Mutating an antibody Fv against a stress-response A/B barrel protein

The target, a stress-response A/B barrel domain-containing protein from the Bacteroidota/Chlorobiota group: MLKHIVMFKLKEDYQGKDKSSLAKEIKEALEKLPSLIPQIKHYEVGINQLDDPRAYDIVLVSAFENKDELEIYRNHSAHKKTLEFILERALDAKVVDYFI

The starting antibody: VH: EVQLQESGPSLVKPSQTLSLTCSVTGDSLDNAYWSWIRKFPGNKLEYMGYITNTKKTYYHPSLKSRISITRDTSKNQHYLQLSSVTTEDTATYYCANRKDSYWGEGTLVTVSA VL: DIVLTQSPATLSVTPGDSVSLSCRASQSIFLNLHWYQQKSHESPRLLIKYAFLRASGIPSRFSGSGSGTDFTLSINSVETEDFGMYFCQQTYNRPLTFGGGTKLEIK

Structure prediction before any mutation:
Amino acid sequence: MLKHIVMFKLKEDYQGKDKSSLAKEIKEALEKLPSLIPQIKHYEVGINQLDDPRAYDIVLVSAFENKDELEIYRNHSAHKKTLEFILERALDAKVVDYFI
Amino acid sequence: EVQLQESGPSLVKPSQTLSLTCSVTGDSLDNAYWSWIRKFPGNKLEYMGYITNTKKTYYHPSLKSRISITRDTSKNQHYLQLSSVTTEDTATYYCANRKDSYWGEGTLVTVSA
Amino acid sequence: DIVLTQSPATLSVTPGDSVSLSCRASQSIFLNLHWYQQKSHESPRLLIKYAFLRASGIPSRFSGSGSGTDFTLSINSVETEDFGMYFCQQTYNRPLTFGGGTKLEIK
């Protein structure tokens, strides 16, 4: 089992929407992917709720059977569209991948 | 397939207003933001600005006193006006969608006395 | 303004060679770097968006990498139709800016 964890730091605003609204839009877009991409074994999206100057704004916690399944997910058209949507709204991202 | 076509005069005199039209086929103006980009002699590109589906605009700061981007949904066209032109405004002008995935063919506009 | 510096200005190669084109930003722009190709007498064509996402219909011999300030466009096994100008563009902050371009030409 391969864990894939991504944290995003969001813009303060984008096209008239504040950070809170951006986080909600991204969460909704990400949460559509499990029904479209069978390789997803676990998929949790969390919005940061505590103030900390080091905090990012949203996290994806996901799991895949192996590296090949993660690559299928990464190359899936629905994922690419969602990633582009996120990148329009993001300032930074960090990724941790590990086996369990 | 989305297609964009620029039209307007190829020669404009200094101090006049440059006016260009972008005609869009294969998509509605309401489905995207629409932009103008120009390429100067010497291959320098400048992103001039865009207009949103709610008619809000972004303009390059160096142009904001002279530029106007407008749209007409019924004609599926958007427009560029650049006032008080000088010879330094000579360029090939392109219209595009804001993500720059569809571009028009471009139109060379020469500003000359 | 965010300045994008492309190098080299001109790159002369034989078809079949693999090449890399550089774009460096004057400040971090995360992944907000896009690559365009412009052949003679054509409009610009989007190749790569967000540093590494190939645009629709772009051959797999084109790839992008980098983040922050240093970005690379790679062309594996250059074909004759690939010769022309290559521009990078940033969309991280206003004003939106382009690099000065790299000319890819036949040796």

The site spans a helical face (Lys80, Leu83, Glu84, Leu87, Glu88), Ala90 just beyond it, a strand (Leu91, Asp92, Ala93) and a loop around Gln15. Antibody residues carry H: for heavy or L: for light and are numbered sequentially along each chain; unprefixed residues are the target's. All structures and binding effects here are computed, not measured. Each trial is compared with its parent, the best design so far.

1. Should I expect H:tyrosine 33 to aspartate, L:phenylalanine 30 to tyrosine, L:asparagine 32 to glycine and L:leucine 53 to valine to change binding? Prediction: Yes, much for the worse. In the parent, H:Tyr33 packs against and hydrogen-bonds to Gln15, while L:Phe30 lies across Leu87 and Ala90 through Ala93. Losing one ring and adding a hydroxyl to the other may disturb both patches, but the variant has no reliable modelled placement to confirm this.

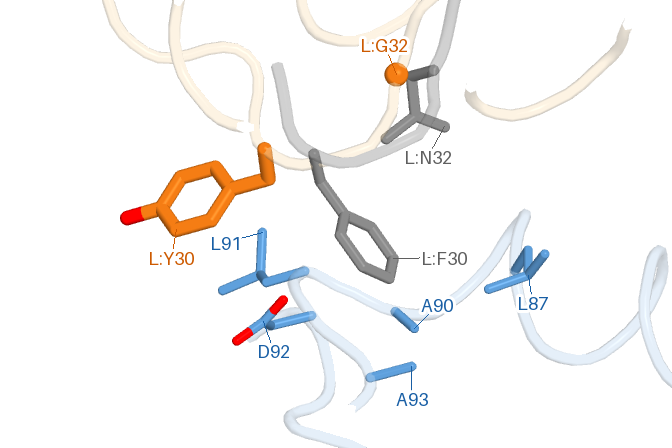
L:Phenylalanine 30 to tyrosine and L:asparagine 32 to glycine near Leu87 and Leu91, with old side chains gray, new ones orange and target residues blue. These views use one predicted model apiece and draw its polar contacts as dashes; the discussion ignores those that don't recur across predictions.

2. Could H:tyrosine 33 to glutamine with L:phenylalanine 30 to leucine boost affinity? Prediction: No, it likely reduces binding sharply. Glutamine can still hydrogen-bond and leucine remains hydrophobic, so the missing ingredient may be a broad aromatic surface against Gln15, the strand or both.

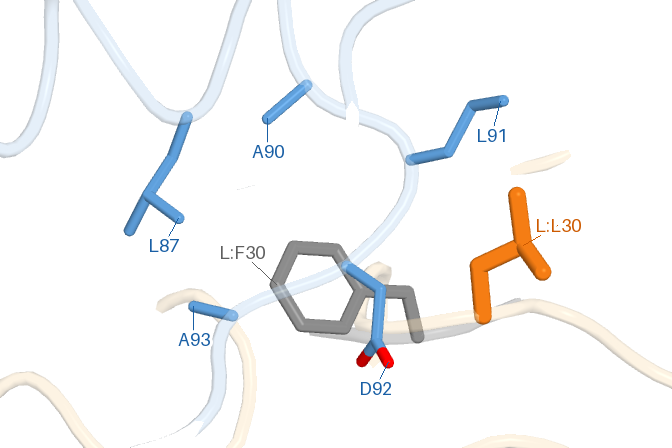
L:Phenylalanine 30 to leucine beside Leu87 and Ala90 through Ala93.

3. Weaker or stronger: the binder with H:lysine 99 to glycine and L:phenylalanine 52 to tryptophan? Prediction: Much weaker. Glycine cannot replace the salt bridge from H:Lys99 to Glu88, and tryptophan may be too bulky where L:Phe52 rests on Leu83.

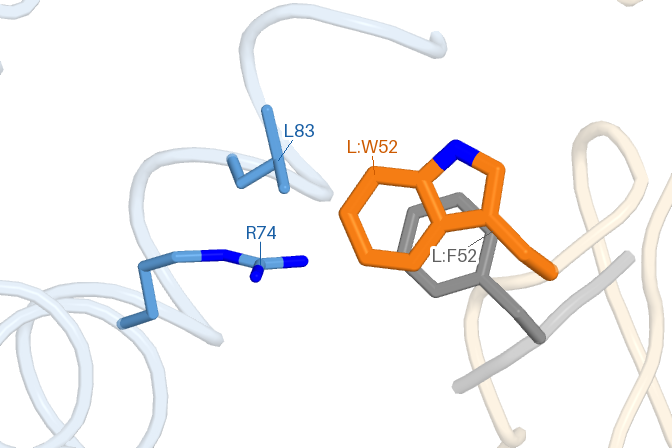
L:Phenylalanine 52 to tryptophan, with Arg74 and Leu83.

4. Briefly: what do H:arginine 98 to tyrosine, L:tyrosine 50 to methionine and L:phenylalanine 52 to tryptophan do to binding? Prediction: Impair it severely. H:Arg98 has no consistent target contact to lose, but L:Tyr50 covers Glu84, Leu87 and Glu88. Flexible methionine may cover this helical surface poorly, and tryptophan may again crowd Leu83.

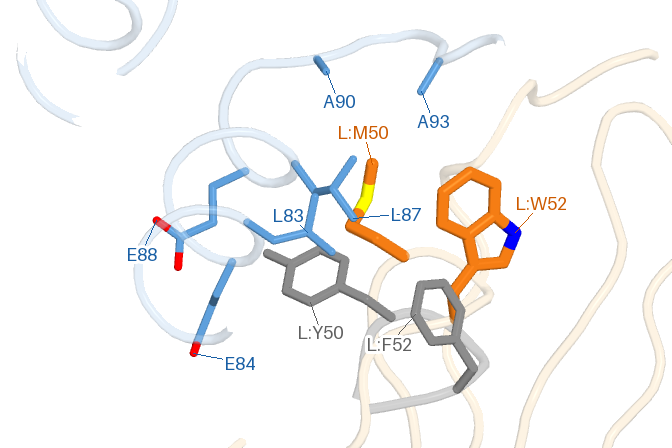
L:Tyrosine 50 to methionine and L:phenylalanine 52 to tryptophan near Leu83, Glu84 and Leu87.

5. After H:tyrosine 33 to phenylalanine, L:phenylalanine 30 to leucine, L:phenylalanine 52 to methionine and L:leucine 53 to phenylalanine, does the antibody bind more or less tightly? Prediction: Far less tightly, it seems. All the new side chains are hydrophobic, which suggests that hydrophobicity alone cannot preserve the fit against Gln15, the strand and Leu83.

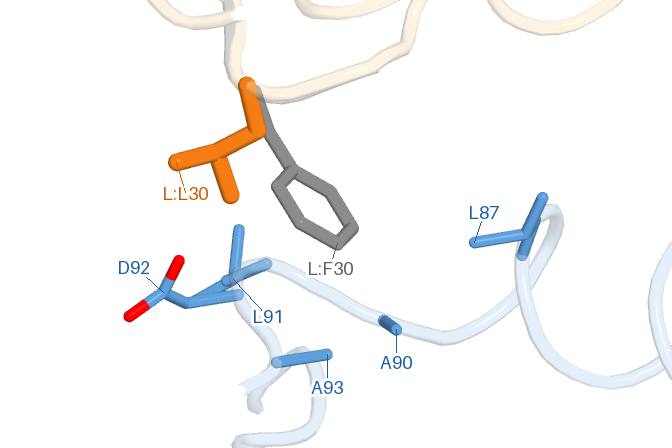
L:Phenylalanine 30 to leucine, overlaid on the parent's pose near Leu87 and Leu91.

6. Should I expect L:phenylalanine 30 to leucine, L:lysine 49 to asparagine, L:tyrosine 50 to arginine and L:tyrosine 92 to serine to leave binding intact, or change it? Prediction: Change it, greatly for the worse. The framework residue L:Lys49 gives up its salt bridge to Glu84, and three rings disappear. Arginine near the helix's glutamates apparently cannot compensate.

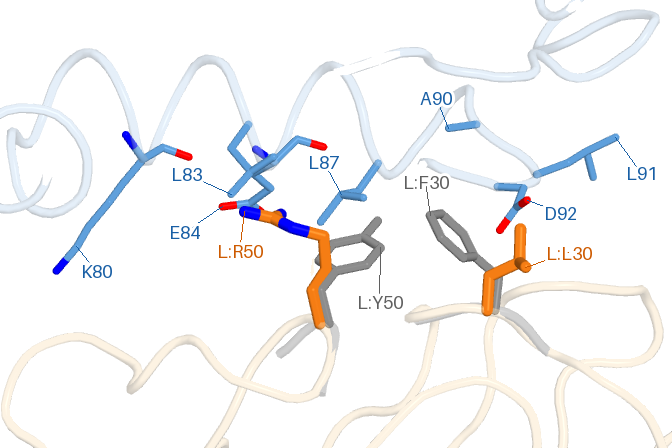
L:Phenylalanine 30 to leucine and L:tyrosine 50 to arginine, overlaid on the parent's pose near Glu84 and Leu87.

7. Could H:arginine 98 to phenylalanine, L:asparagine 32 to glutamine and L:threonine 91 to serine boost affinity? Prediction: Yes, they likely do. L:Asn32 only grazes Leu87, whereas L:Gln32, one methylene longer, hydrogen-bonds to the backbone of Leu87 and Ala90. The other two positions make no lasting target contact before or after. Added reach is a plausible explanation, though it is not tested alone. All three mutations carry forward.

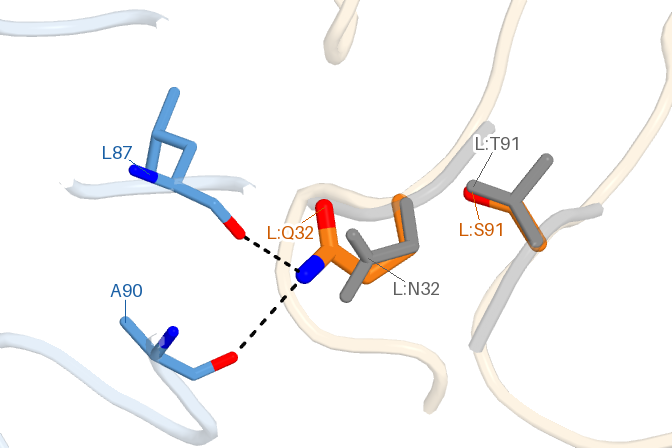
L:Asparagine 32 to glutamine and L:threonine 91 to serine, with Leu87 and Ala90.

8. Weaker or stronger: the binder with H:tyrosine 33 to isoleucine, L:leucine 31 to serine, L:leucine 53 to glutamate and L:tyrosine 92 to phenylalanine? Prediction: Far weaker. In the new parent these residues meet Gln15, Leu87, Glu84 and Leu91, respectively. Serine probably sacrifices hydrophobic packing, and glutamate may repel Glu84.

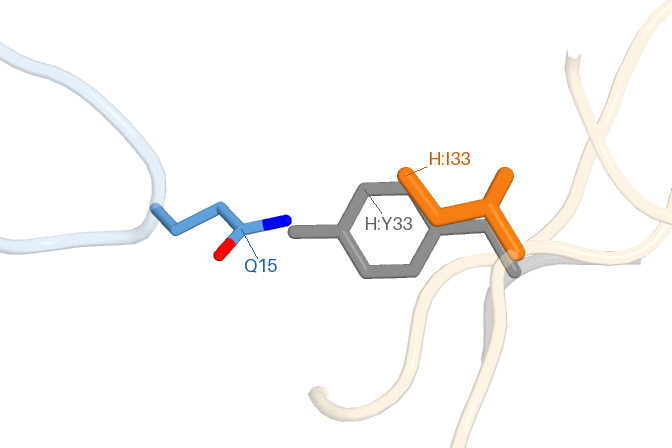
H:Tyrosine 33 to isoleucine, overlaid on the parent's pose beside Gln15.

9. Briefly: how do H:tyrosine 33 to leucine, L:phenylalanine 30 to aspartate, L:tyrosine 50 to arginine and L:phenylalanine 52 to glycine affect binding? Prediction: They impair it greatly. Four rings covering loop, strand and helix vanish together. Aspartate seems especially ill-suited to a patch containing two leucines and the negatively charged Asp92.

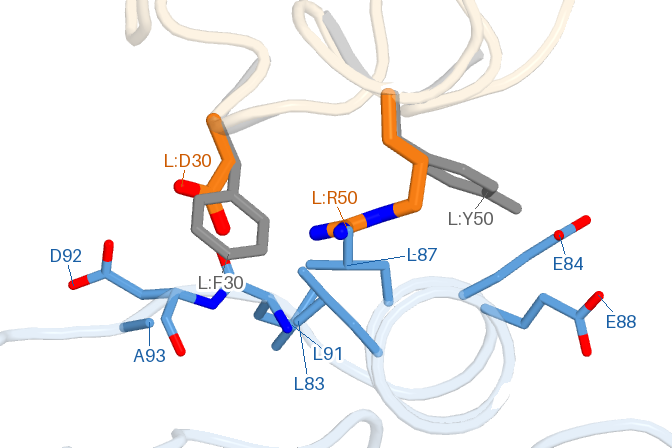
L:Phenylalanine 30 to aspartate and L:tyrosine 50 to arginine, overlaid on the parent's pose near Leu87 and Asp92.

10. After H:aspartate 30 to threonine, H:tyrosine 33 to tryptophan, H:aspartate 100 to leucine and L:tyrosine 92 to arginine, is binding tighter or looser? Prediction: Tighter, it seems. H:Trp33 preserves the packing against Gln15, and L:Arg92 stays against Leu91 while adding a hydrogen bond to its backbone. The other two positions lack steady target contacts, though removing their negative charges might suit this acidic site. All four mutations join the parent, their separate contributions unknown.

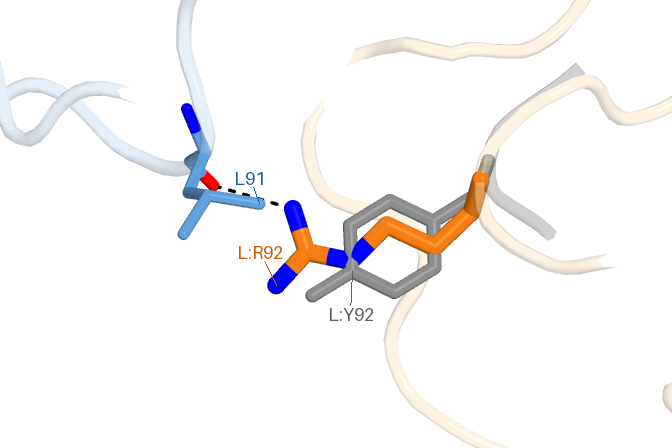
L:Tyrosine 92 to arginine beside Leu91.

11. Should I expect H:phenylalanine 98 to isoleucine and L:leucine 53 to phenylalanine to leave binding intact, or change it? Prediction: Change it, for the worse. L:Phe53 reaches Lys80 and Leu83 as well as leucine's partner Glu84, while H:Ile98 loses a faint contact with Gln15. Wider contact need not mean better binding, and the contacts do not clearly explain this decline.

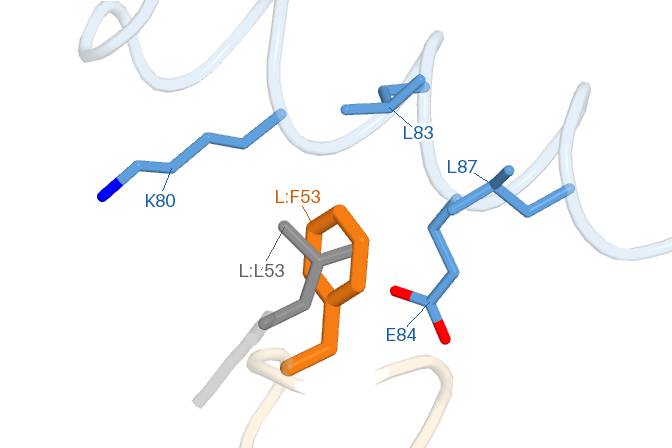
L:Leucine 53 to phenylalanine among Lys80, Leu83, Glu84 and Leu87.

12. Could H:lysine 99 to threonine, L:phenylalanine 30 to arginine, L:tyrosine 50 to histidine and L:leucine 53 to phenylalanine strengthen binding? Prediction: No, they likely weaken it greatly. Threonine forfeits the Glu88 salt bridge, arginine brings charge to a largely nonpolar patch, and histidine offers the helix a smaller ring. Any of these could contribute.

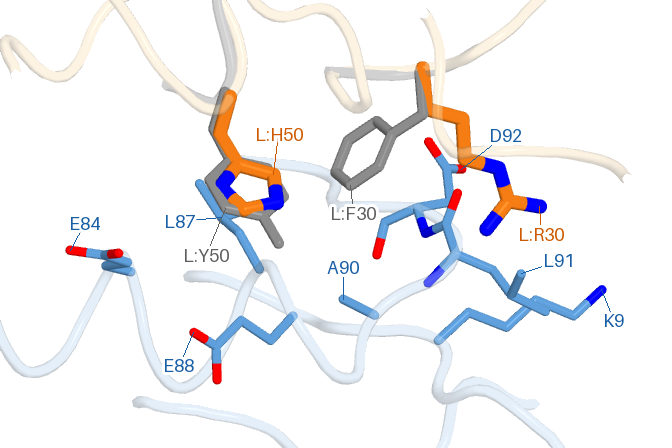
L:Phenylalanine 30 to arginine and L:tyrosine 50 to histidine, overlaid on the parent's pose near Leu87 and Glu88.

13. Weaker or stronger: the binder with L:arginine 94 to lysine and L:proline 95 to leucine? Prediction: Stronger. Neither position consistently touches the target before or after, but H:Phe98 now settles against Tyr14 and Gln15. The effect may be indirect, perhaps through a reshaped third light-chain loop shifting the neighboring heavy chain. Both mutations are kept.

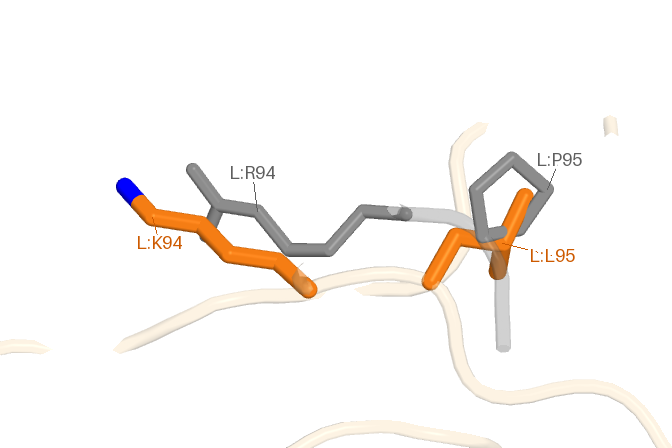
L:Arginine 94 to lysine and L:proline 95 to leucine, with no target residue near enough to draw.

14. Briefly: what do H:phenylalanine 98 to glutamine, L:phenylalanine 30 to leucine, L:leucine 31 to isoleucine and L:phenylalanine 52 to tyrosine do to binding? Prediction: Impair it severely. The rings against Tyr14 and the strand are both removed. That may matter more than the subtler changes beside Leu87 and Leu83, although the effects cannot be separated.

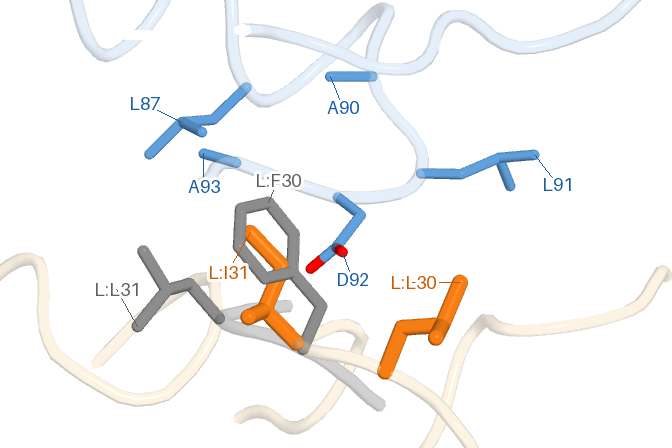
L:Phenylalanine 30 to leucine and L:leucine 31 to isoleucine near Leu87 and Leu91.

15. After H:tryptophan 33 to histidine, H:lysine 99 to leucine, L:phenylalanine 30 to leucine and L:lysine 49 to arginine, does the antibody hold on more or less tightly? Prediction: Much less tightly, it seems. Arginine retains a positive charge for Glu84, but leucine cannot pair with Glu88, and smaller side chains probably cover Gln15 and the strand less well.

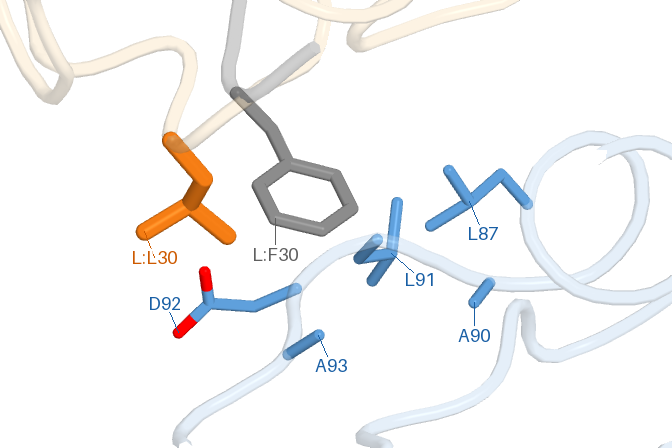
L:Phenylalanine 30 to leucine, with Leu87, Leu91, Asp92 and Ala93.

16. Should I expect H:phenylalanine 98 to leucine, L:tyrosine 50 to tryptophan, L:phenylalanine 52 to leucine and L:arginine 92 to glycine to alter binding? Prediction: Yes, much for the worse. Glycine removes the side chain that lies against Leu91. The other mutations resize groups fitted to the loop and helix, possibly leaving gaps or causing crowding.

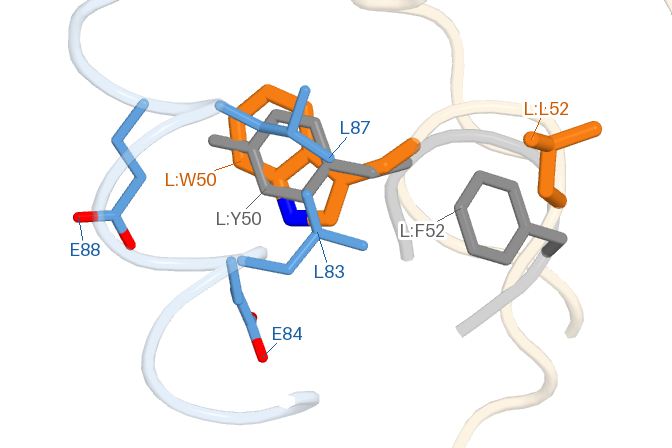
L:Tyrosine 50 to tryptophan and L:phenylalanine 52 to leucine near Leu83, Glu84, Leu87 and Glu88.

17. Could H:phenylalanine 98 to isoleucine, L:phenylalanine 30 to alanine, L:leucine 31 to valine and L:arginine 92 to histidine boost affinity? Prediction: No, binding likely falls steeply. Every replacement is shorter, so packing around Tyr14, Leu87 and the strand probably thins, and histidine may miss the Leu91 backbone.

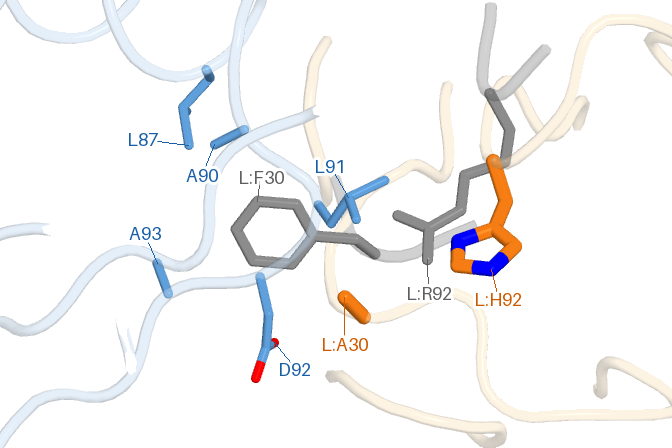
L:Phenylalanine 30 to alanine and L:arginine 92 to histidine near Leu87 and Leu91.

The best design combines the mutations of trials 7, 10 and 13 and is predicted to bind far better than the start: VH: EVQLQESGPSLVKPSQTLSLTCSVTGDSLTNAWWSWIRKFPGNKLEYMGYITNTKKTYYHPSLKSRISITRDTSKNQHYLQLSSVTTEDTATYYCANFKLSYWGEGTLVTVSA VL: DIVLTQSPATLSVTPGDSVSLSCRASQSIFLQLHWYQQKSHESPRLLIKYAFLRASGIPSRFSGSGSGTDFTLSINSVETEDFGMYFCQQSRNKLLTFGGGTKLEIK

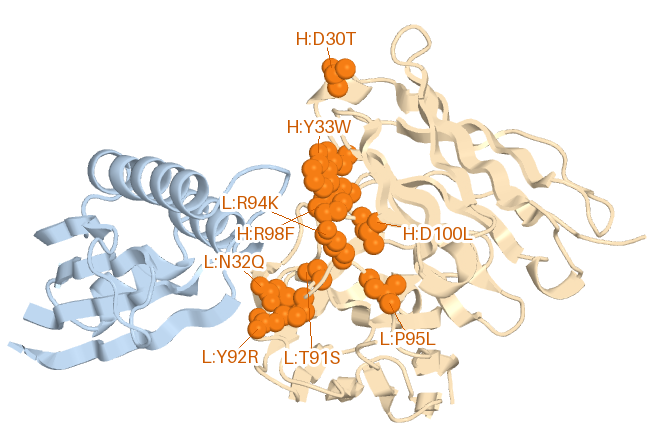
The final complex, with the target pale blue, the binder pale orange and side chains that differ from the start as orange spheres.

The predictions favor a binder that covers the helix and strand with well-fitted rings: L:Phe30 across Leu87 and Leu91 through Ala93, L:Tyr50 over Glu84, Leu87 and Glu88, and L:Phe52 on Leu83. L:Leu31 adds packing at Leu87, and L:Leu53 at Lys80 and Glu84. The helix's glutamates take positive partners, L:Lys49 for Glu84 and H:Lys99 for Glu88.

They also favor long polar residues, L:Gln32 and L:Arg92, bonding to the backbone of Ala90 and Leu91, and large aromatics, H:Trp33 and H:Phe98, at the Gln15 loop. L:Lys94 and L:Leu95 appear to help indirectly, as a pair.

They disfavor combinations that replace those three light-chain rings, even with similar side chains, remove the salt bridges, shorten packing residues or put an acid beside Glu84. Because every trial changes several residues, and none of the steeply weakened variants can be placed reliably on the target, these preferences for individual positions remain inferences.